Researcher: The starting design is an antibody Fv against a bacterial mannose-1-phosphate guanylyltransferase 1, possibly a single domain of it.

Target: MREPVQRVAKPWGHELLIAHTESYVGKILVIEPGEALSLQLHRVKDETFHVVRGEIELVVEEEGVLVAQPLRPGESYRVPAGTRHRMIAGPEGCELFEVSTPHLEDVVRLEDRYGRS

Starting design: VH: DVQLQESGPSLVKPSQTLSLTCSVTGDSITSQAWSWIRKFPGNRLEYMGFVRKSGDAYYNPSLKSRISITRDTSKNQYYLDLNSVTTEDTATYYCANLRVDYWGQGTLVTVSA VL: DIVLTQSPATLSVTPGNSVSLSCRASQSVDDLLHWYQQKSHESPRLLIKYVSVLESGIPSRFSGSGSGTDFTLSINSVETEDFGMYFCQQGYNQPPTFGGGTKLEIK

The two are predicted to dock like this:
């Protein structure tokens, strides 16, 4: 069964929603050079990011400390529910796969560069 | 309960490498990030760096190329190596988890000729 | 690095009185601000995490408040076991940093 791909514009770039079932969600995130997602968490959503192109700085809360690390093409990182996180694209931008539990609306923005919270 | 214990020399000569071991019990070394912190005479605390769950390390830029933090998962231990020490590296060294809510007892390392 | 400035450097108090210890950050640290106690010849221990959440086993006379850049640790009715050093620590930026400490001593 062919599935339509939905493009969702974001202030930092766009998302392509490529799969949405009652069991999982798949997205491609296209982040423009130097742009960043909100510092945010999900109440129930459990997700994994996989870098396809470019490099990101991934900021994740671990036990009360925000820990920054680079994530390069071919690398993945799991972000469980309740975990504060933020992604910052490097100078060439980036493309990520996101696979997650099916909770599209589950976002709590803690710090938003673009004023959406 | 998680317990952390530092071991290593208490006296190191200038220009040598300070090497410390932290033994972890009550938790797997791969379950979280583990850090090294030191307390100078005069009560100043410095977060030196940590080894991530993945095994990668982060180092305080003030210590740059002098510091190495590694681990051995088979022994459930992680390590601090600090190269080219001077008397200014005299401090009490603590191992801890990343949030620093489990601290070792601390070990005083004196750097003197 | 984020600088945490603690004041006063030393606080003398008679047991039974209440005190407040200040921690000011050079930039916002959200609620990623934690408080530690270190008694003489002991390792530090975590008292309060996320500004105001008491760690398990910490007496209720300790409380924390504040947000952004200004934070306070309060001790209601200080007991003799409370004397020692108190440090705030931020987990917002790498590297995590500590304040210079406040020494709580008997008056």
């Amino acid at each position: 069964m062919r599935e339509p791909v939905q493009r969702v514009a974001k202030p930092w770039g766009h998302e392509l929603l490529i799969a949405h079932t009652e069991s999982y969600v798949g997205k491609i995130l296209v982040i423009e050079p130097g742009e960043a997602l909100s510092l945010q968490l999900h109440r129930v959503k459990d997700e994994t990011f996989h870098v396809v192109r470019g490099e990101i700085e991934l900021v994740v809360e671990e036990e009360g400390v925000l820990v920054a690390q680079p994530l390069r093409p071919g690398e993945s990182y799991r972000v469980p529910a309740g975990t504060r996180h933020r992604m910052i694209a490097g100078p060439e931008g980036c493309e990520l796969f996101e696979v997650s539990t099916p909770h599209l609306e589950d976002v709590v923005r803690l710090e938003d560069r673009y004023g959406r919270s | 309960d998680v317990q952390l214990q530092e071991s290593g020399p208490s006296l190191v000569k200038p220009s040598q490498t300070l090497s410390l071991t932290c033994s972890v019990t009550g938790d797997s070394i791969t379950s979280q990030a583990w850090s090294w912190i030191r307390k100078f005479p005069g009560n100043r605390l410095e977060y030196m760096g940590f080894v991530r769950k993945s095994g990668d390390a982060y180092y305080n830029p003030s210590l740059k190329s002098r510091i190495s933090i590694t681990r051995d998962t088979s022994k459930n231990q992680y390590y601090l190596d600090l190269n080219s020490v001077t008397t200014e590296d005299t401090a009490t060294y603590y191992c801890a988890n990343l949030r620093v809510d489990y601290w070792g007892q601390g070990t005083l390392v004196t750097v003197s000729a | 690095d984020i600088v945490l400035t603690q004041s006063p450097a030393t606080l003398s108090v008679t047991p039974g009185n209440s005190v407040s210890l200040s921690c000011r950050a050079s930039q916002s640290v959200d609620d990623l601000l934690h408080w530690y106690q270190q008694k003489s010849h002991e390792s530090p221990r975590l008292l309060i995490k996320y500004v105001s959440v008491l760690e398990s086993g910490i007496p209720s006379r300790f409380s924390g408040s504040g947000s952004g850049t200004d934070f306070t640790l309060s001790i209601n009715s200080v007991e003799t076991e409370d004397f020692g050093m108190y440090f705030c620590q931020q987990g917002y930026n790498q590297p995590p940093t500590f304040g210079g400490g406040t020494k709580l001593e008997i008056k």

How does it sit?

Modeller: Every structure and binding effect here is computed, and none of these binders has been made or tested. Numbering runs sequentially along each chain.

The Fv lies along target residues E61 to Q69, two stretches of strand joined by a turn at E63 and G64. Light H34, Y50, G91 and Q94 hydrogen-bond to that backbone, while light L32 and Y92 rest on target L66. Heavy F50, R52 and L98 cover the target's V67, Q69 and V65. Salt bridges join heavy R99 to target E63 and light D31 to target R84.

Researcher: Light Y50 lies against target E61 and G64, hydrogen-bonding to E61 and the G64 backbone. Say we introduce Y50D. Gain, loss, or no real change?

Modeller: A large predicted loss, with no reliable bound pose. Aspartate is probably too short to replace the ring and its bonds, and it brings negative charge toward target E61.

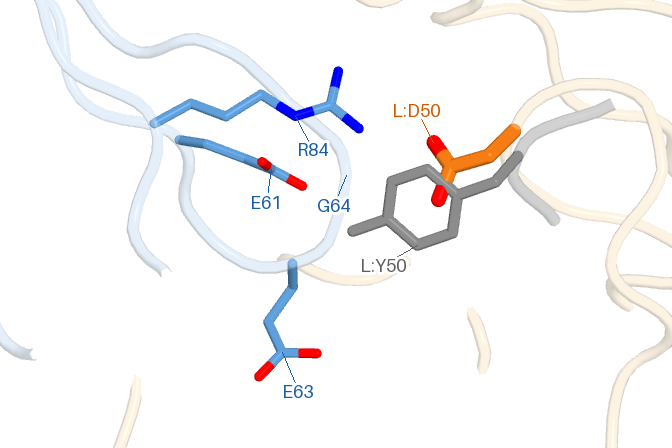
Light Y50D overlaid on the earlier pose near target E61, E63, G64 and R84, with the old side chain gray, the new one orange and target residues blue. Throughout, dashed lines are the polar contacts of just the one model drawn; the text counts only contacts that most of the models share.

Researcher: Heavy R52 touches target Q69 and hydrogen-bonds to the A68 backbone. Does R52L leave binding intact?

Modeller: Yes, and predicted binding improves, making this the incumbent, our best design so far. Leucine keeps the Q69 contact and gives up the hydrogen bond. A smaller, uncharged side chain may be easier to bury against the strand, though the contacts alone don't explain the gain.

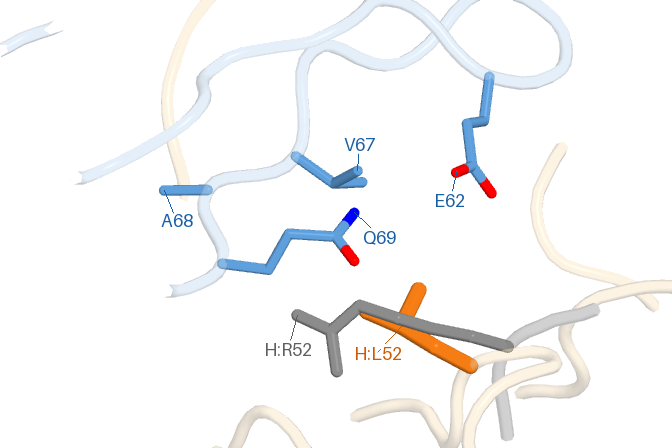
Heavy R52L with target E62, V67, A68 and Q69.

Researcher: Light L32 nestles against target G64, L66 and R84. Is L32D harmful or helpful?

Modeller: Very harmful, apparently: the prediction no longer settles on a complex. Target R84 might seem a partner for aspartate, but burying a charge beside L66, in place of close nonpolar packing, probably costs more than it returns.

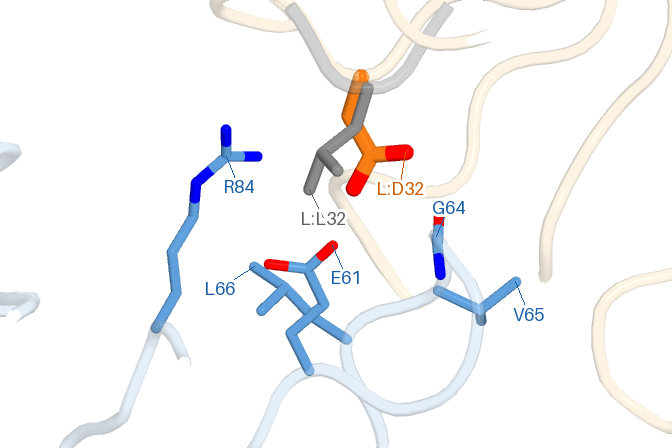
Light L32D overlaid on the earlier pose, with target E61, G64, V65, L66 and R84.

Researcher: The next trial pairs light L32N, at that same spot, with heavy D101G, where the aspartate has no lasting target contact. What's the verdict?

Modeller: Unfavourable, with much weaker predicted binding and no dependable pose. Asparagine is neutral but still polar, and glycine could loosen CDR-H3. Either might be responsible.

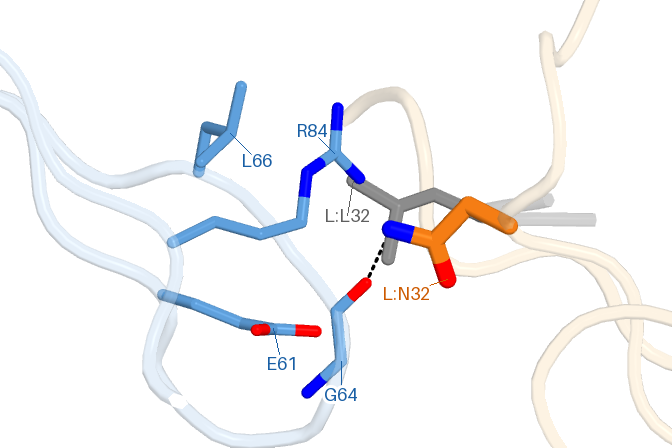
Light L32N with target E61, G64, L66 and R84.

Researcher: Heavy L52 touches target Q69, and light G91 makes a backbone-to-backbone hydrogen bond with target L66. Can I order heavy L52E with light G91K without worrying about binding?

Modeller: No, binding is expected to drop sharply, and no convincing complex emerges. Lysine may crowd the meeting of the two backbones, while glutamate adds acid near an already acidic stretch. The trial can't separate those effects.

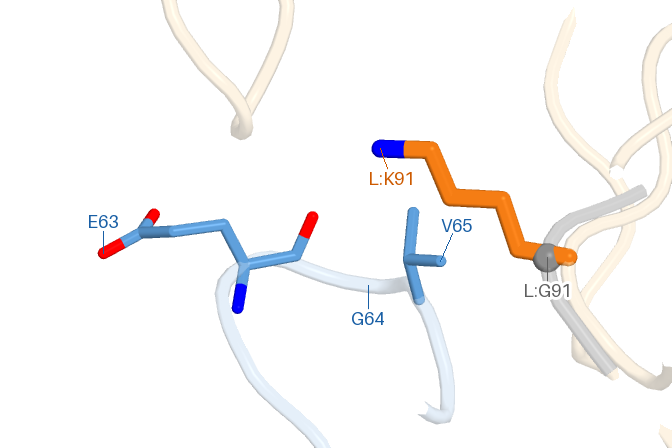
Light G91K overlaid on the earlier pose, with target E63, G64 and V65.

Researcher: Heavy F50 rests on target V67, with heavy L52 nearby on Q69. Suppose we make F50S and L52Y together. Which way does binding go?

Modeller: Far down, by prediction, leaving the pose uncertain. Serine removes nonpolar cover from V67 and tyrosine may be too bulky, but neither can be blamed alone.

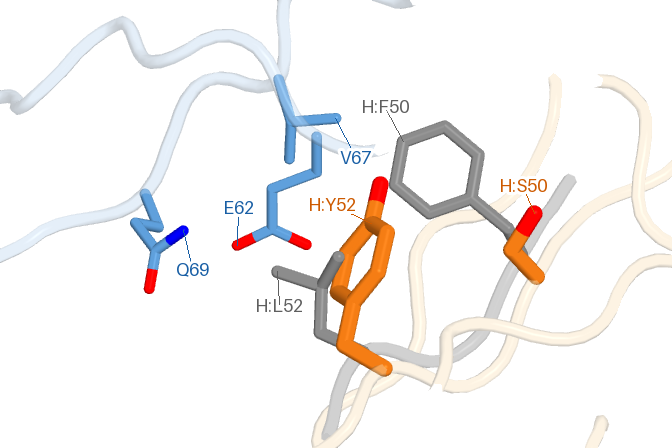
Heavy F50S and L52Y with target E62, V67 and Q69.

Researcher: Does binding survive heavy F50V alone, replacing that ring on target V67?

Modeller: Yes, it is essentially untouched in the prediction, and the incumbent stays. Valine makes no consistent target contact, but heavy D56 and Y58 now reach target P70, and D56 forms a salt bridge with target R72. These may compensate, so the ring seems dispensable.

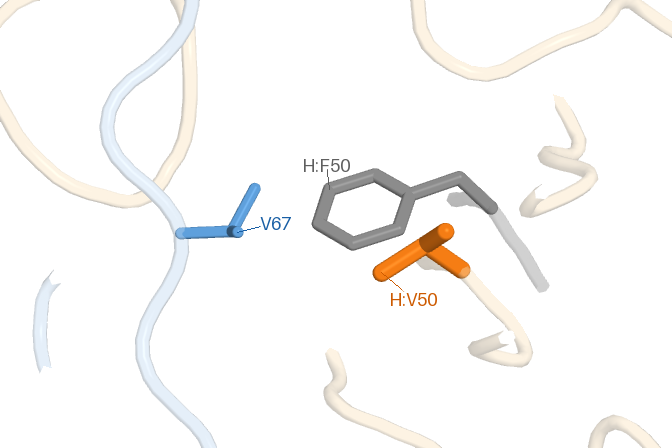
Heavy F50V with target V67.

Researcher: Light Y92 lies on target L39 and L66 and hydrogen-bonds to E111, while light P96 grazes target V65. Would Y92P with P96A help or hurt?

Modeller: It is predicted to hurt badly, with no well-defined docking. Proline at 92 cannot supply the side-chain hydrogen bond and may distort the backbone beside light G91. Losing the proline at 96 could also reshape CDR-L3.

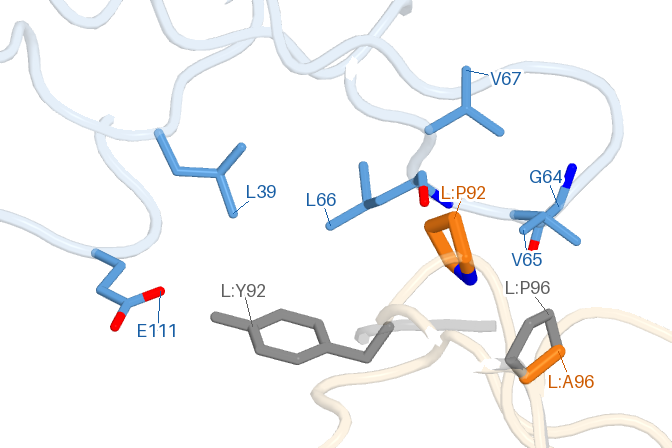
Light Y92P and P96A overlaid on the earlier pose, with target L39, G64, V65, L66, V67 and E111.

Researcher: Heavy L98 spans target E62, V65 and V67, and light L32 still meets target G64, L66 and R84. How do you judge heavy L98G with light L32Y?

Modeller: Strongly unfavourable for predicted binding, and the Fv finds no clear placement. Glycine likely leaves a gap over the valines, and tyrosine may overfill the leucine's space. Their shares are unknown.

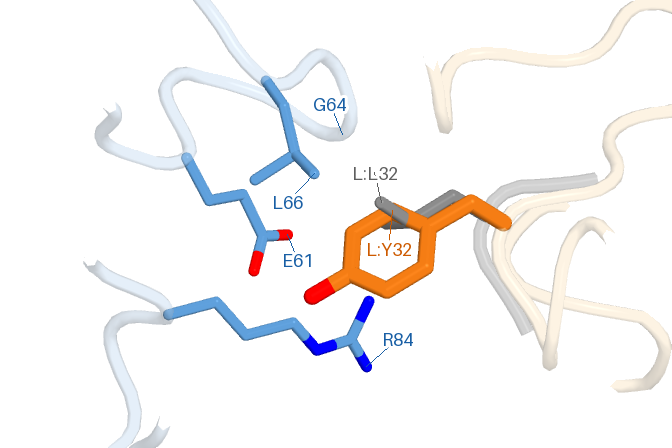
Light L32Y overlaid on the earlier pose, with target E61, G64, L66 and R84.

Researcher: Light Y92 contacts target L39, L66 and E111, and light Q94 now leans on target V67. Is it safe to order Y92H with Q94V?

Modeller: Yes, predicted binding holds steady, though the incumbent remains. Histidine loses L39 but keeps the L66 packing and E111 hydrogen bond, suggesting another polar ring can serve. Valine only brushes target V65 and L66. Heavy Y58 picks up target V67 and heavy L98 picks up E63, but heavy R99 loses its salt bridge and light D30 comes near the like-charged target E111.

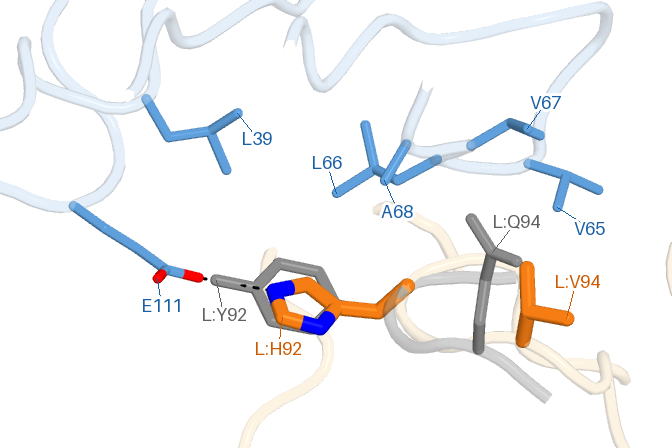
Light Y92H and Q94V with target L39, V65, L66, V67, A68 and E111.

Researcher: Heavy F50 covers target V67, and light D31 pairs with target R84. Say we combine heavy F50I and light D31R. Gain, loss, or little change?

Modeller: A heavy predicted loss, without a trustworthy pose. Since valine is tolerated at heavy 50, I suspect the charge reversal, which sets arginine against arginine. Neither substitution appears alone, however.

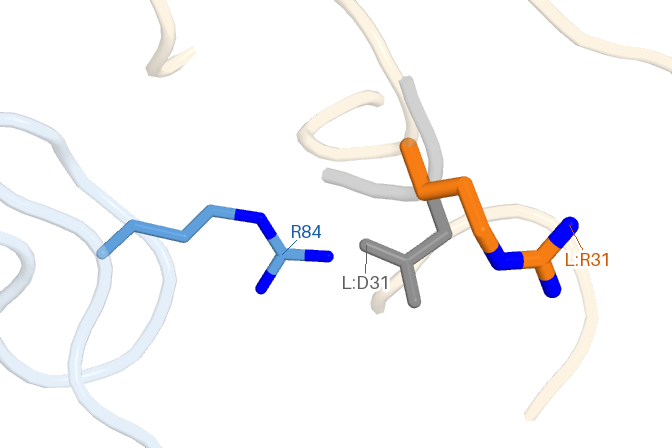
Light D31R with target R84.

Researcher: Heavy V100 makes no persistent contact with the target. Does V100F preserve binding?

Modeller: No, it severely impairs predicted binding, and the complex becomes uncertain. Target contacts don't explain this. A bulky ring might displace CDR-H3 or disturb the pairing of heavy and light chains.

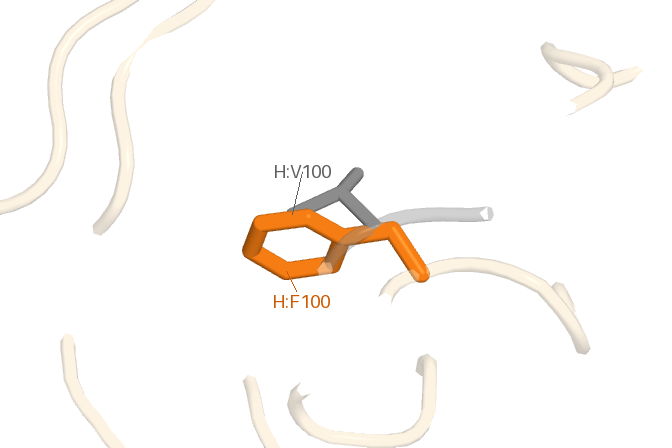
Heavy V100F, with no target residue close enough to draw.

Researcher: Light D30 just skims target L110, and light G91 bonds to the target L66 backbone. Are D30G and G91F together harmful or helpful?

Modeller: Very harmful, it seems, with no credible pose predicted. As with lysine, a large side chain at 91 may force the backbones apart. Both replacements come with a second substitution, though, so D30G could contribute here.

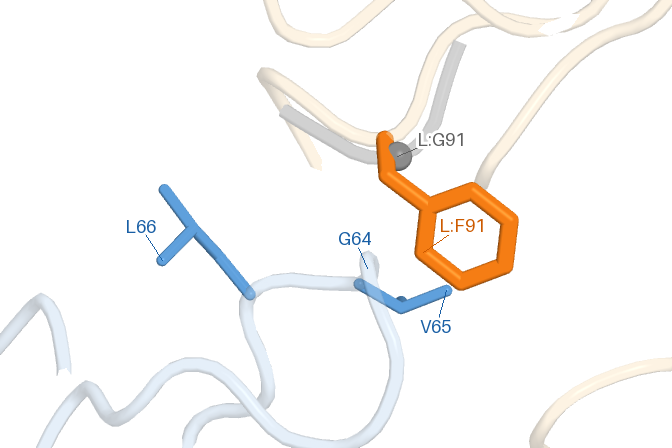
Light G91F overlaid on the earlier pose, with target G64, V65 and L66.

Researcher: Heavy L52 touches target Q69, and heavy R99 lies against target E63, forming a salt bridge. What's the verdict on L52R with R99S?

Modeller: Neutral. Predicted binding is about the same, so we keep the incumbent. The restored arginine bonds to the target A68 backbone again, and serine touches and hydrogen-bonds to E63. Light H34 gains packing on target G64, while heavy L98 loses target V65 and heavy D101 sits near the like-charged E63. The salt bridge looks replaceable, at least in this pairing.

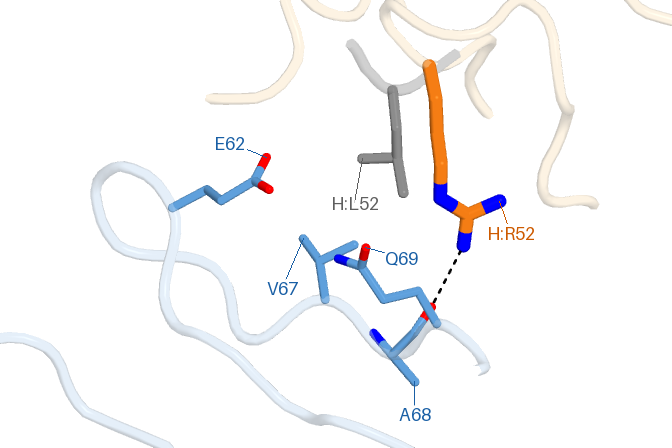
Heavy L52R with target E62, V67, A68 and Q69.

Researcher: Neither heavy V100 nor light N93 holds a steady target contact. Can I order V100L with N93Q and expect to keep binding?

Modeller: Yes, predicted binding improves, and this becomes the incumbent. Neither new residue engages the target steadily either. Instead, heavy L98 trades target V65 for E63, light L32 reaches target E61, and light H34 packs against target G64. The effect is probably indirect, through how the loops sit, and can't be assigned to one substitution. Leucine at 100 may fit where phenylalanine is too large.

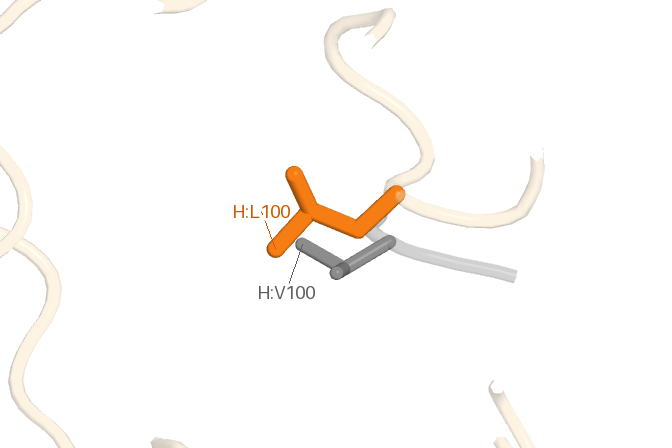
Heavy V100L, with no target residue near enough to show.

Researcher: Heavy F50 rests on target V67, and light P96 hardly reaches target V65. Suppose we engineer heavy F50V with light P96V. Gain, loss, or no real change?

Modeller: A predicted gain, giving a new incumbent. Light V96 packs against target V65. Heavy V50 has no stable target contact, but heavy L98 gains target V65 and V67, while light L32 lets go of E61. F50V alone is neutral on the earlier background, which hints at P96V or the combination, perhaps through snugger packing around the target's valines.

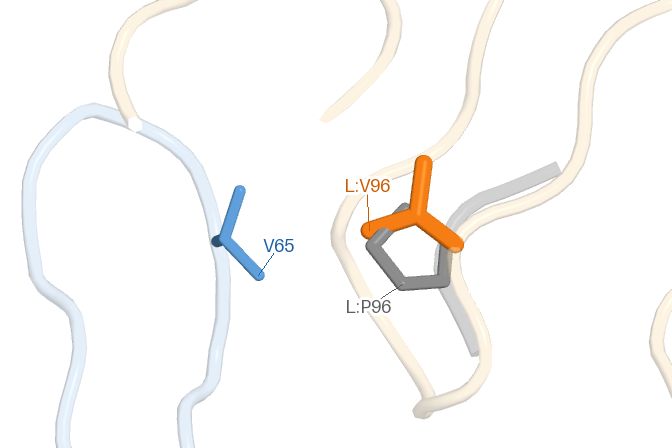
Light P96V with target V65.

Researcher: Which design comes out best overall?

Modeller: That one, carrying heavy F50V, R52L and V100L with light N93Q and P96V. Its predicted binding is far better than the starting design's, and its modelled interface is confident.

Final design: VH: DVQLQESGPSLVKPSQTLSLTCSVTGDSITSQAWSWIRKFPGNRLEYMGVVLKSGDAYYNPSLKSRISITRDTSKNQYYLDLNSVTTEDTATYYCANLRLDYWGQGTLVTVSA VL: DIVLTQSPATLSVTPGNSVSLSCRASQSVDDLLHWYQQKSHESPRLLIKYVSVLESGIPSRFSGSGSGTDFTLSINSVETEDFGMYFCQQGYQQPVTFGGGTKLEIK

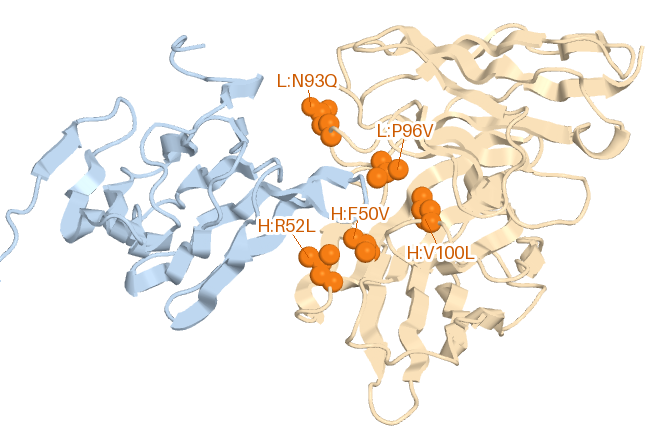
The whole final complex, with the target pale blue, the binder pale orange and side chains that differ from the start as orange spheres.

Researcher: So what does this target want from a binder?

Modeller: The predictions favour a close fit along target E61 to Q69. Light Y50 and H34 hydrogen-bond to the turn, joined in the final design by light K49, and a glycine at light 91 meets the backbone of target L66. Medium-sized nonpolar side chains suit the exposed V65, L66 and V67: leucine at light 32, heavy 52 and heavy 98, and valine at light 96. Light 92 suits a ring that can hydrogen-bond to target E111.

Complementary charges line the edges, with light D30 and D31 facing target R84, heavy D56 facing R72, and heavy R99 facing E63, where serine may also serve. Heavy 50 needs no ring.

The clearest things to avoid are aspartate at light 50 or 32 and phenylalanine at heavy 100, even though that position lies off the interface. Paired substitutions also argue, less firmly, against bulk at light 91, proline at light 92, glycine at heavy 98 and positive charge at light 31.